Our target is a DUF4176 domain-containing protein from Lactobacillales: MLPIGSIVFLQEGSQKLMIISRSVVVEEQGRNVLFDYSASLYPLGINPERTYYFNKENIDKVIFEGYKDEEEERFQELYEQWLEDEGSRYPKGKVVGKDK

Our starting binder is a nanobody: QVQLQESGGGLVQAGGSLRLSCTTSGFTSSIYILSWFRQAPGEEREFVGAIFVGSGATYYADSVKGRFTISRDNAKNTFYLQMNSLKTEDTAVYYCAARTFELYSPVVIVEKTYWGQGTQVTVSS

Computed backbone of the complex, before any changes:
């Protein structure tokens, strides 16, 4: 799992994205799905139009790996525990290309 | 019951102005972003602009920058889209939306988007 602040390209995307959240459940009008990541457009940051949700298999290239310490390692351990305990409640979300 | 209710749509001549309102009620989670979107027939829904509730920062699509302004009245739980210098290309159903953000667990985030029913704006030449 990439830490927050990591910068990536997606397989069908042409813009740099900065990872801002991990382990995101997205609810939108009756849909509850789990994504590995949410990201904003680099370098602009959080933008209501451009929040991106994707999974690790959607990443084409990692340009920069964000800061990691023992807090990040503990976060990843807790998330793995949560996946074992609760993760089957939410299907994995699927990325649909969003050039607009 | 969570509700967003748009009002203020109608018919207006090109070059004219119109103000849309969105009243929010029934939210138990903190609203993080209030947004306007629009959808013309046969088109995908398109971002118009947004306001961050905490900071008051605003963002606009390039197609409306300088013509449209978002503002908020906290006392009335209402936010507005002021549309000036309207063009026929601005004809669409306009929707307001609210995004909420909360922690479900120490490591899991839940994001929800709530939508209004929409209000028609028609710009005639």
């Amino acid at each position: 799992m990439l830490p927050i602040g990591s910068i990536v390209f997606l397989q069908e995307g042409s813009q740099k994205l900065m990872i801002i959240s991990r382990s995101v459940v997205v609810e939108e009008q009756g849909r509850n799905v789990l994504f590995d990541y949410s990201a904003s457009l680099y370098p602009l940051g959080i933008n209501p139009e451009r929040t991106y949700y994707f999974n690790k298999e959607n990443i084409d290239k990692v340009i920069f790996e964000g800061y990691k310490d023992e807090e990040e390692e503990r976060f990843q351990e807790l998330y793995e525990q949560w996946l074992e305990d609760e993760g089957s409640r939410y299907p994995k979300g699927k990325v649909v290309g969003k050039d607009k | 019951q969570v509700q967003l209710q748009e009002s203020g749509g109608g018919l207006v001549q090109a070059g004219g102005s119109l103000r849309l309102s969105c009243t929010t009620s029934g939210f138990t989670s903190s609203i993080y972003i209030l947004s306007w979107f629009r959808q013309a027939p046969g088109e995908e829904r398109e971002f118009v602009g947004a306001i961050f509730v905490g900071s008051g920062a605003t963002y606009y699509a390039d197609s409306v920058k300088g013509r449209f302004t978002i503002s908020r009245d906290n006392a009335k739980n209402t936010f507005y889209l002021q549309m000036n210098s309207l063009k026929t290309e601005d004809t669409a159903v306009y929707y307001c939306a609210a995004r909420t953000f909360e922690l479900y667990s120490p490591v899991v985030i839940v994001e929800k988007t709530y939508w209004g029913q929409g209000t028609q704006v028609t710009v005639s030449s």

The site has three parts: a strand running through target Val24 to Glu27, a helix carrying target Phe75, Leu78, Tyr79 and Trp82, and a loop around target Pro48. The nanobody's CDR3 pairs with the strand and leans on the helix, while CDR1, CDR2 and the framework gather around the loop. Numbering is sequential along each chain and follows no antibody scheme. Every structure and outcome here is computed, and none is measured.

We begin with Arg99Phe and Val108Asn in CDR3, a pair that comes out behind the starting design in the prediction. Binder Arg99 hydrogen-bonds to target Thr51, and Val108 rests against target Ser23 and Trp82. Phenylalanine cannot make that bond, and asparagine is polar for a spot beside tryptophan, but the variant has no reliable placement to support either explanation.

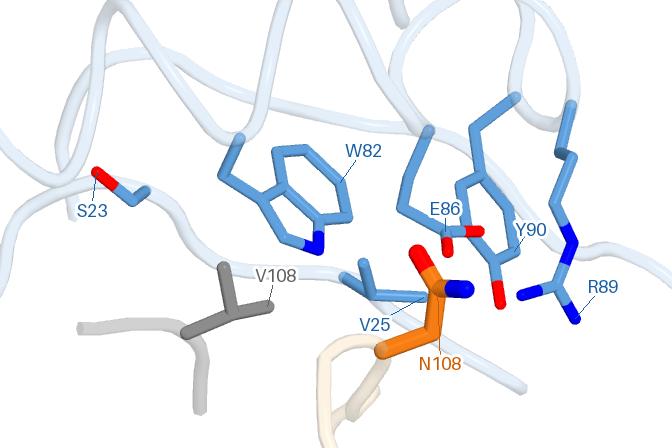
Val108Asn is laid onto the earlier pose, with the old side chain gray, the new one orange, and target Ser23, Val25, Trp82, Glu86, Arg89 and Tyr90 blue. In every panel, a dashed line is a polar contact in that particular model; the discussion ignores those that don't recur across predictions.

Val108Met, on its own, is predicted to weaken binding. Methionine keeps the position hydrophobic but is longer and more flexible than valine. The space by target Ser23 and Trp82 may prefer a compact side chain, though the new pose is too uncertain to show this.

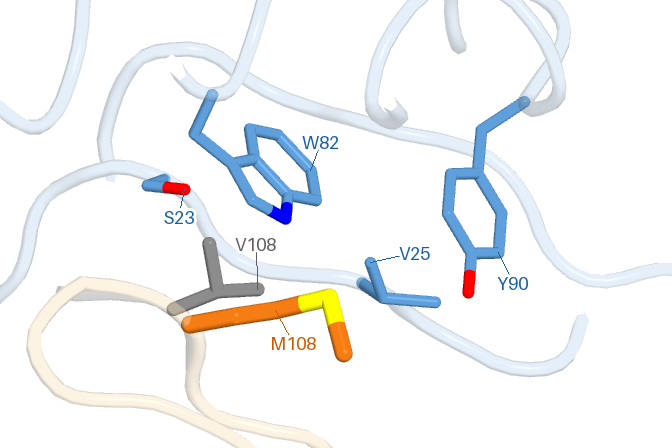
Val108Met is shown with target Ser23, Val25, Trp82 and Tyr90.

The next trial combines Arg99Leu with Val107Thr, and the calculation disfavors it. Binder Val107 sits among target Phe75, Leu78 and Tyr79, a greasy patch where threonine would put a hydroxyl in place of a methyl. Leucine, meanwhile, lacks arginine's means of bonding to target Thr51. With no dependable pose, either substitution could be responsible.

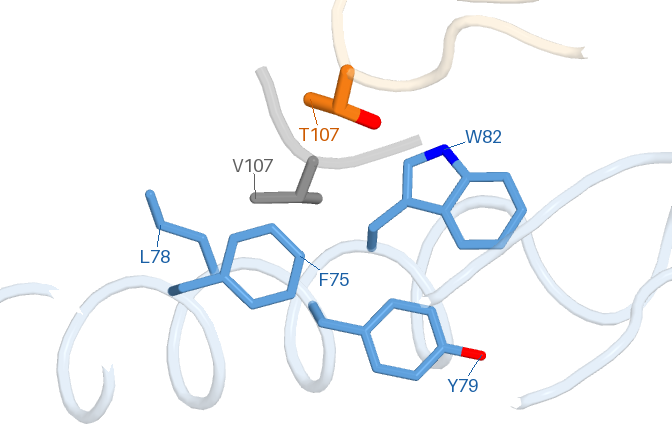
Val107Thr is overlaid on the earlier pose beside target Phe75, Leu78, Tyr79 and Trp82.

Val108His together with Val110Asn is predicted to impair binding. The first valine touches target Ser23 and Trp82, and the second lies on target Val25. Both replacements are more polar and plausibly suit these surfaces less, although where they settle is unclear.

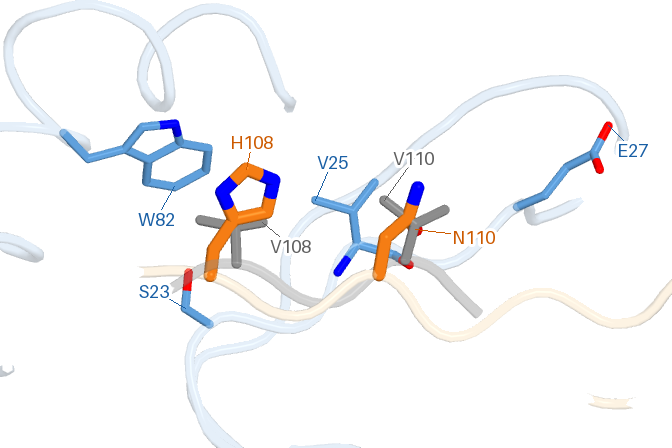
Val108His and Val110Asn appear with target Ser23, Val25, Glu27 and Trp82.

Tyr104Leu, also in CDR3, comes out ahead in the prediction. The tyrosine lies against target Trp82 and hydrogen-bonds to target Arg89. Leucine gives up that bond, keeps Trp82 and reaches target Tyr90, while binder Val108 picks up target Tyr79. Hydrophobic fit seems to be worth more here than the polar link. This variant becomes the incumbent, the design on which further substitutions are made and judged.

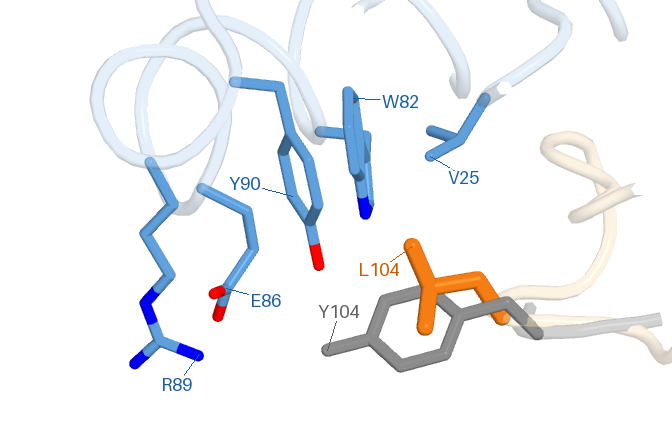
Tyr104Leu is shown among target Val25, Trp82, Glu86, Arg89 and Tyr90.

Now take Leu103Pro with Val107Gly, which falls far behind in the prediction. Binder Leu103 has no lasting contact with the target, but proline could constrain the loop. Glycine removes the side chain that meets target Phe75, Leu78 and Tyr79, and loosens the backbone. Both explanations are inferences, since the variant cannot be placed with confidence.

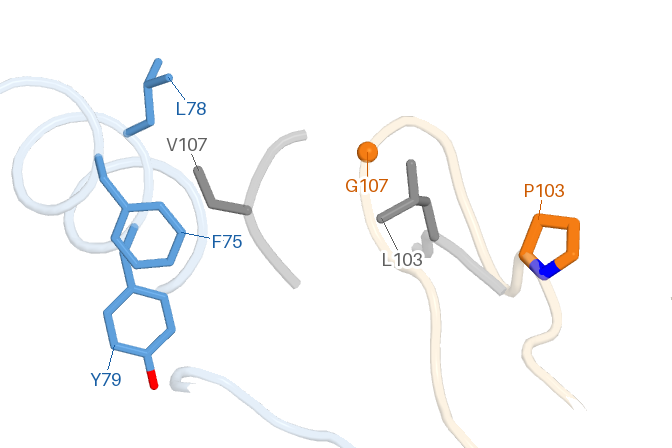
Val107Gly and Leu103Pro are laid onto the earlier pose with target Phe75, Leu78 and Tyr79.

Phe52Tyr in CDR2, paired with Val110Leu, is predicted to strengthen binding. Each keeps its partners: target Ile46 and Pro48 for the ring, and target Val25 for the leucine, which may cover it more fully. Binder Leu104 trades target Trp82 for Val25, and the backbone of binder Val107 gains a hydrogen bond to target Ser23. We cannot divide the credit, and both substitutions enter the incumbent.

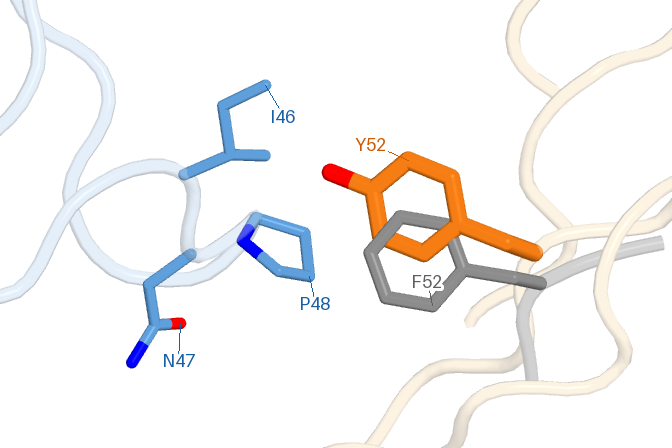
Phe52Tyr appears beside target Ile46, Asn47 and Pro48.

Next come Tyr59Phe in CDR2 and Phe101Arg in CDR3, a combination the calculation favors. With or without its hydroxyl, the ring at 59 rests on target Asn47 and Pro48. Binder Phe101 has no steady partner, and arginine there only grazes target Ser21, while binder Val107 loses its backbone bond to target Ser23. These contacts do not explain the gain. Both substitutions are carried forward.

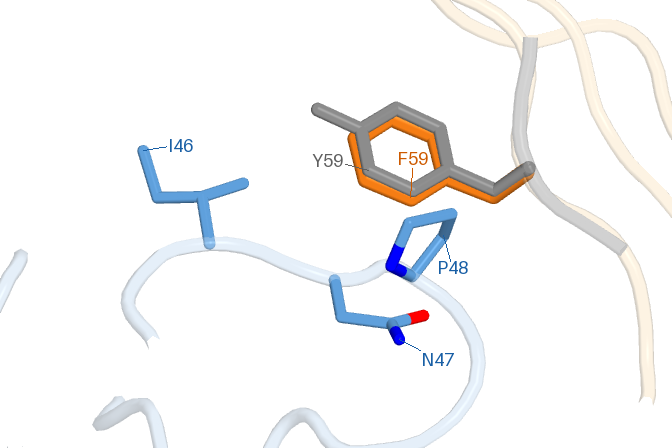
Tyr59Phe is shown with target Ile46, Asn47 and Pro48.

Restoring both CDR2 rings, with Tyr52Phe and Phe59Tyr, is predicted to be harmful. Position 52 still meets target Ile46 and Pro48, and position 59 still meets target Asn47 and Pro48. Tyr59 even adds a hydrogen bond to the backbone of Ile46, so the contacts offer no clear reason. The incumbent stays.

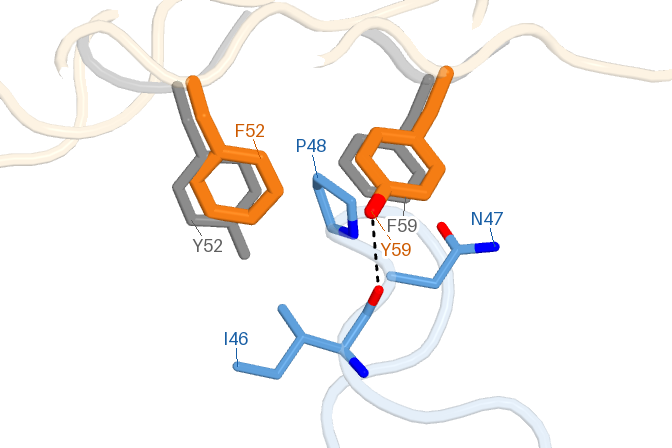
Phe59Tyr and Tyr52Phe are drawn with target Ile46, Asn47 and Pro48.

Back in CDR3, Leu110Tyr is predicted to improve binding. Where leucine touches only target Val25, tyrosine extends across target Val25, Glu27 and Asn32 and hydrogen-bonds to Asn32. Binder Arg99 also gains a hydrogen bond to target Tyr53. A broad ring with a polar tip appears well matched to this partly hydrophobic, partly polar surface. Tyr110 joins the incumbent.

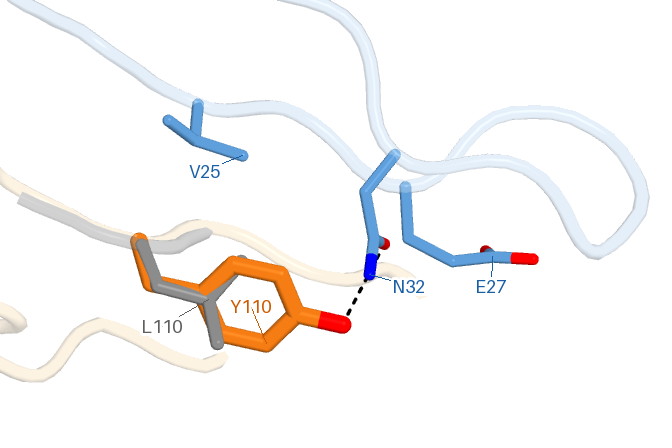
Leu110Tyr is shown against target Val25, Glu27 and Asn32.

Val107Ile comes out about level in the prediction. Isoleucine holds the same patch of target Phe75, Leu78 and Tyr79 and adds a backbone hydrogen bond to target Ser23, but binder Val108 loses Tyr79. The helix apparently accepts an extra carbon without rewarding it, so the incumbent keeps valine.

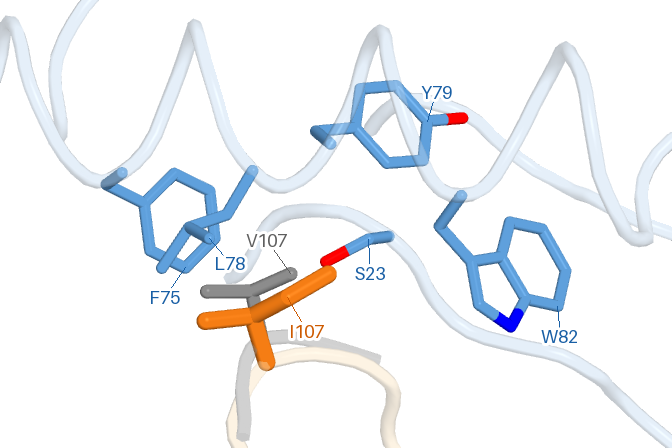
Val107Ile appears with target Ser23, Phe75, Leu78, Tyr79 and Trp82.

Ser105Leu with Ile109Trp is disfavored by the calculation. Serine sits against target Trp82, which leucine merely brushes. Tryptophan preserves the backbone hydrogen bonds to target Ser23 and Val25 and adds contact with target Val24. However, binder Leu104 loses target Val25, and binder Tyr110 no longer lies against target Asn32. The added bulk may nudge the loop out of position.

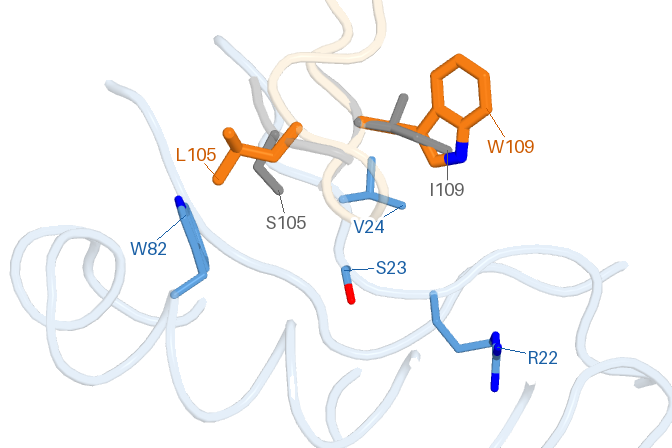
Ile109Trp and Ser105Leu are shown with target Arg22, Ser23, Val24 and Trp82.

Ile109Leu is predicted to be harmless, with no real gain. Leucine also reaches target Val24 and keeps the backbone bonds to target Ser23 and Val25. This position seems to contribute mainly through its backbone, which would make these similarly sized side chains interchangeable. Isoleucine remains.

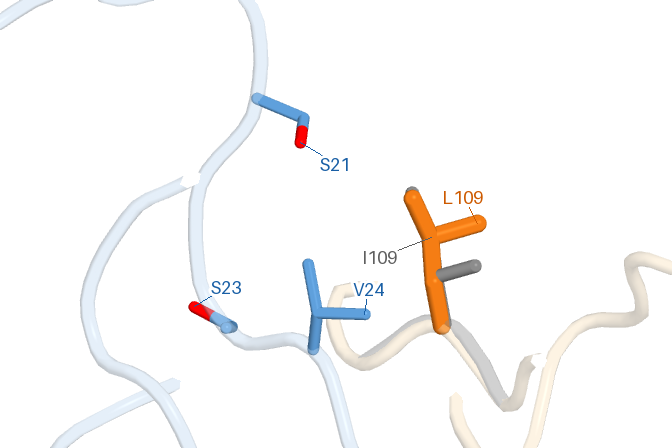
Ile109Leu is drawn beside target Ser21, Ser23 and Val24.

With Leu104Asn, binding is predicted to weaken. The incumbent's leucine lies on target Val25, whereas asparagine, similar in size but polar, finds no stable partner. Binder Tyr110 loses its contact with target Glu27 and its hydrogen bond to target Asn32. Binder Val108 exchanges target Tyr79 for Val25, and binder Lys112 gains a salt bridge to Glu27, evidently without making up the difference. Leucine may help seat its neighbors.

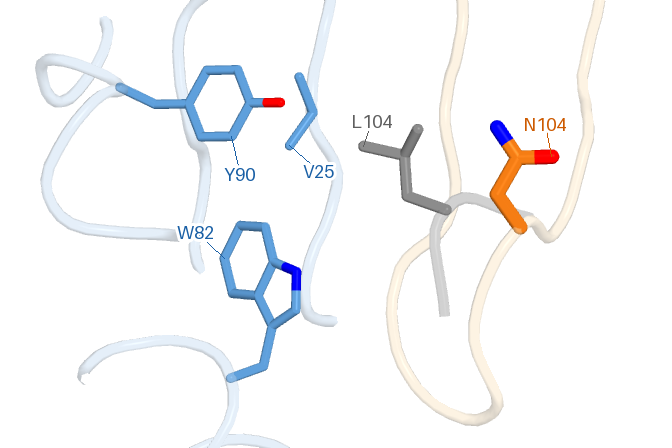
Leu104Asn appears with target Val25, Trp82 and Tyr90.

The trial of Tyr52Leu with Tyr110Val comes out behind in the prediction. Leucine keeps target Pro48 but loses Ile46, and valine keeps target Val25 but loses Glu27 and Asn32. Binder Arg99 drops its bond to target Tyr53, although binder Leu104 gains target Tyr90. Both smaller side chains cover less of the target, so either may contribute.

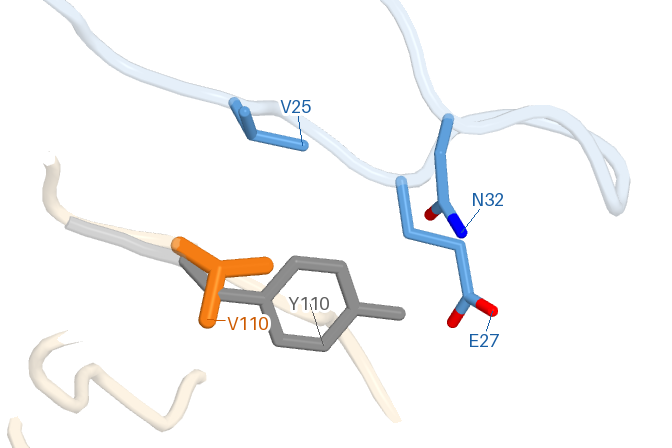
Tyr110Val is shown with target Val25, Glu27 and Asn32.

Tyr110Gly by itself is predicted to impair binding. Glycine scarcely reaches target Val25, and the contacts with target Glu27 and Asn32 disappear, hydrogen bond included. This single substitution supports the idea that the tyrosine side chain does useful work along the strand.

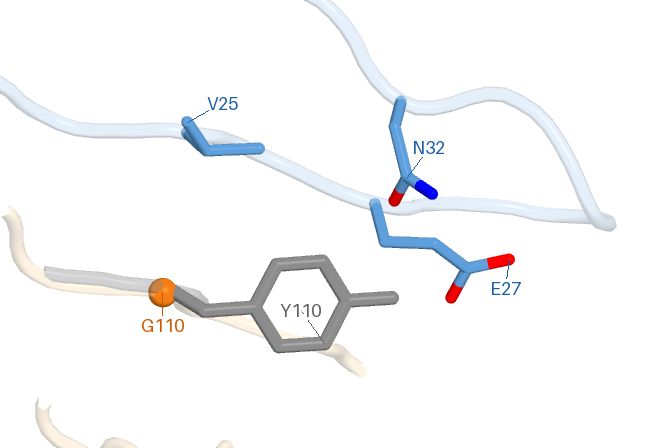
Tyr110Gly is drawn with target Val25, Glu27 and Asn32.

Phe59Tyr alone leaves predicted binding about the same. Tyrosine keeps target Asn47 and Pro48 and hydrogen-bonds to the backbone of target Ile46, while Pro48 gains binder Phe47 and loses binder Ile33. The incumbent retains phenylalanine. This result points to Tyr52Phe as the likelier cost when both rings are restored, though that trial has a different residue at 110.

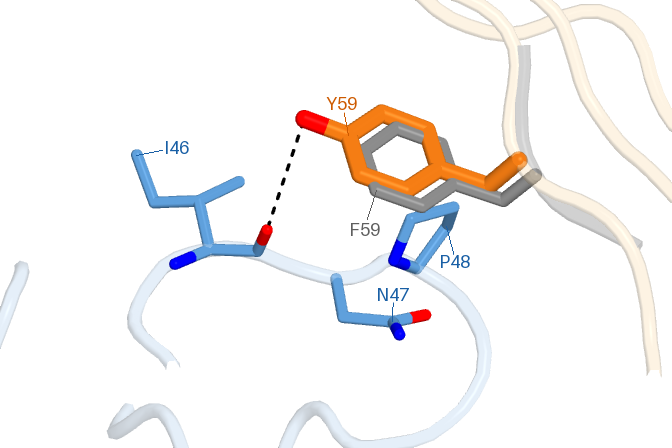
Phe59Tyr appears beside target Ile46, Asn47 and Pro48.

The best design of the series carries Phe52Tyr, Tyr59Phe, Phe101Arg, Tyr104Leu and Val110Tyr. It comes out far ahead of the start in the prediction, with a confidently modelled interface.

Its sequence is: QVQLQESGGGLVQAGGSLRLSCTTSGFTSSIYILSWFRQAPGEEREFVGAIYVGSGATFYADSVKGRFTISRDNAKNTFYLQMNSLKTEDTAVYYCAARTRELLSPVVIYEKTYWGQGTQVTVSS

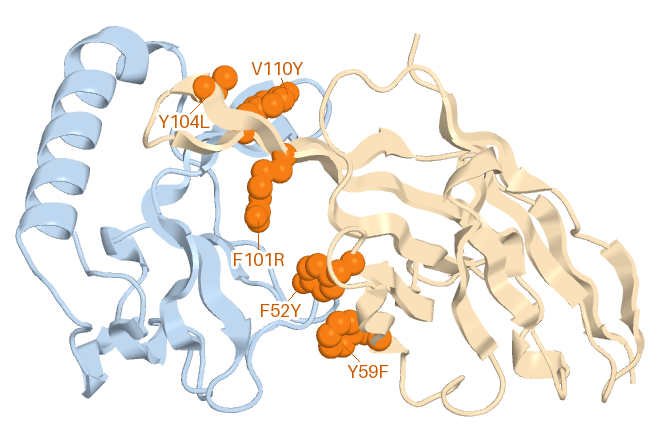
The whole final complex has the target in pale blue, the binder in pale orange, and the side chains that differ from the start as orange spheres.

So what does this target want from a binder? The predictions favor a CDR3 that pairs its backbone with the target strand through positions 109 and 111, with isoleucine or leucine at 109. They favor tyrosine at 110, spanning target Val25 to Asn32, and leucine over tyrosine or asparagine at 104. Against the helix they favor compact, branched hydrophobic side chains: valine or isoleucine at 107, and valine at 108. Around target Pro48 they favor aromatic rings, probably tyrosine at 52, with either phenylalanine or tyrosine at 59. Binder Arg101 belongs to the best design, but its own contribution is untested.

The predictions argue against methionine at 108 and against stripping the side chain from 110. Less certainly, because these substitutions come in pairs, they also disfavor polar residues at 107 and 108, hydrophobic replacements for Arg99, proline at 103 with glycine at 107, and extra bulk at 105 and 109.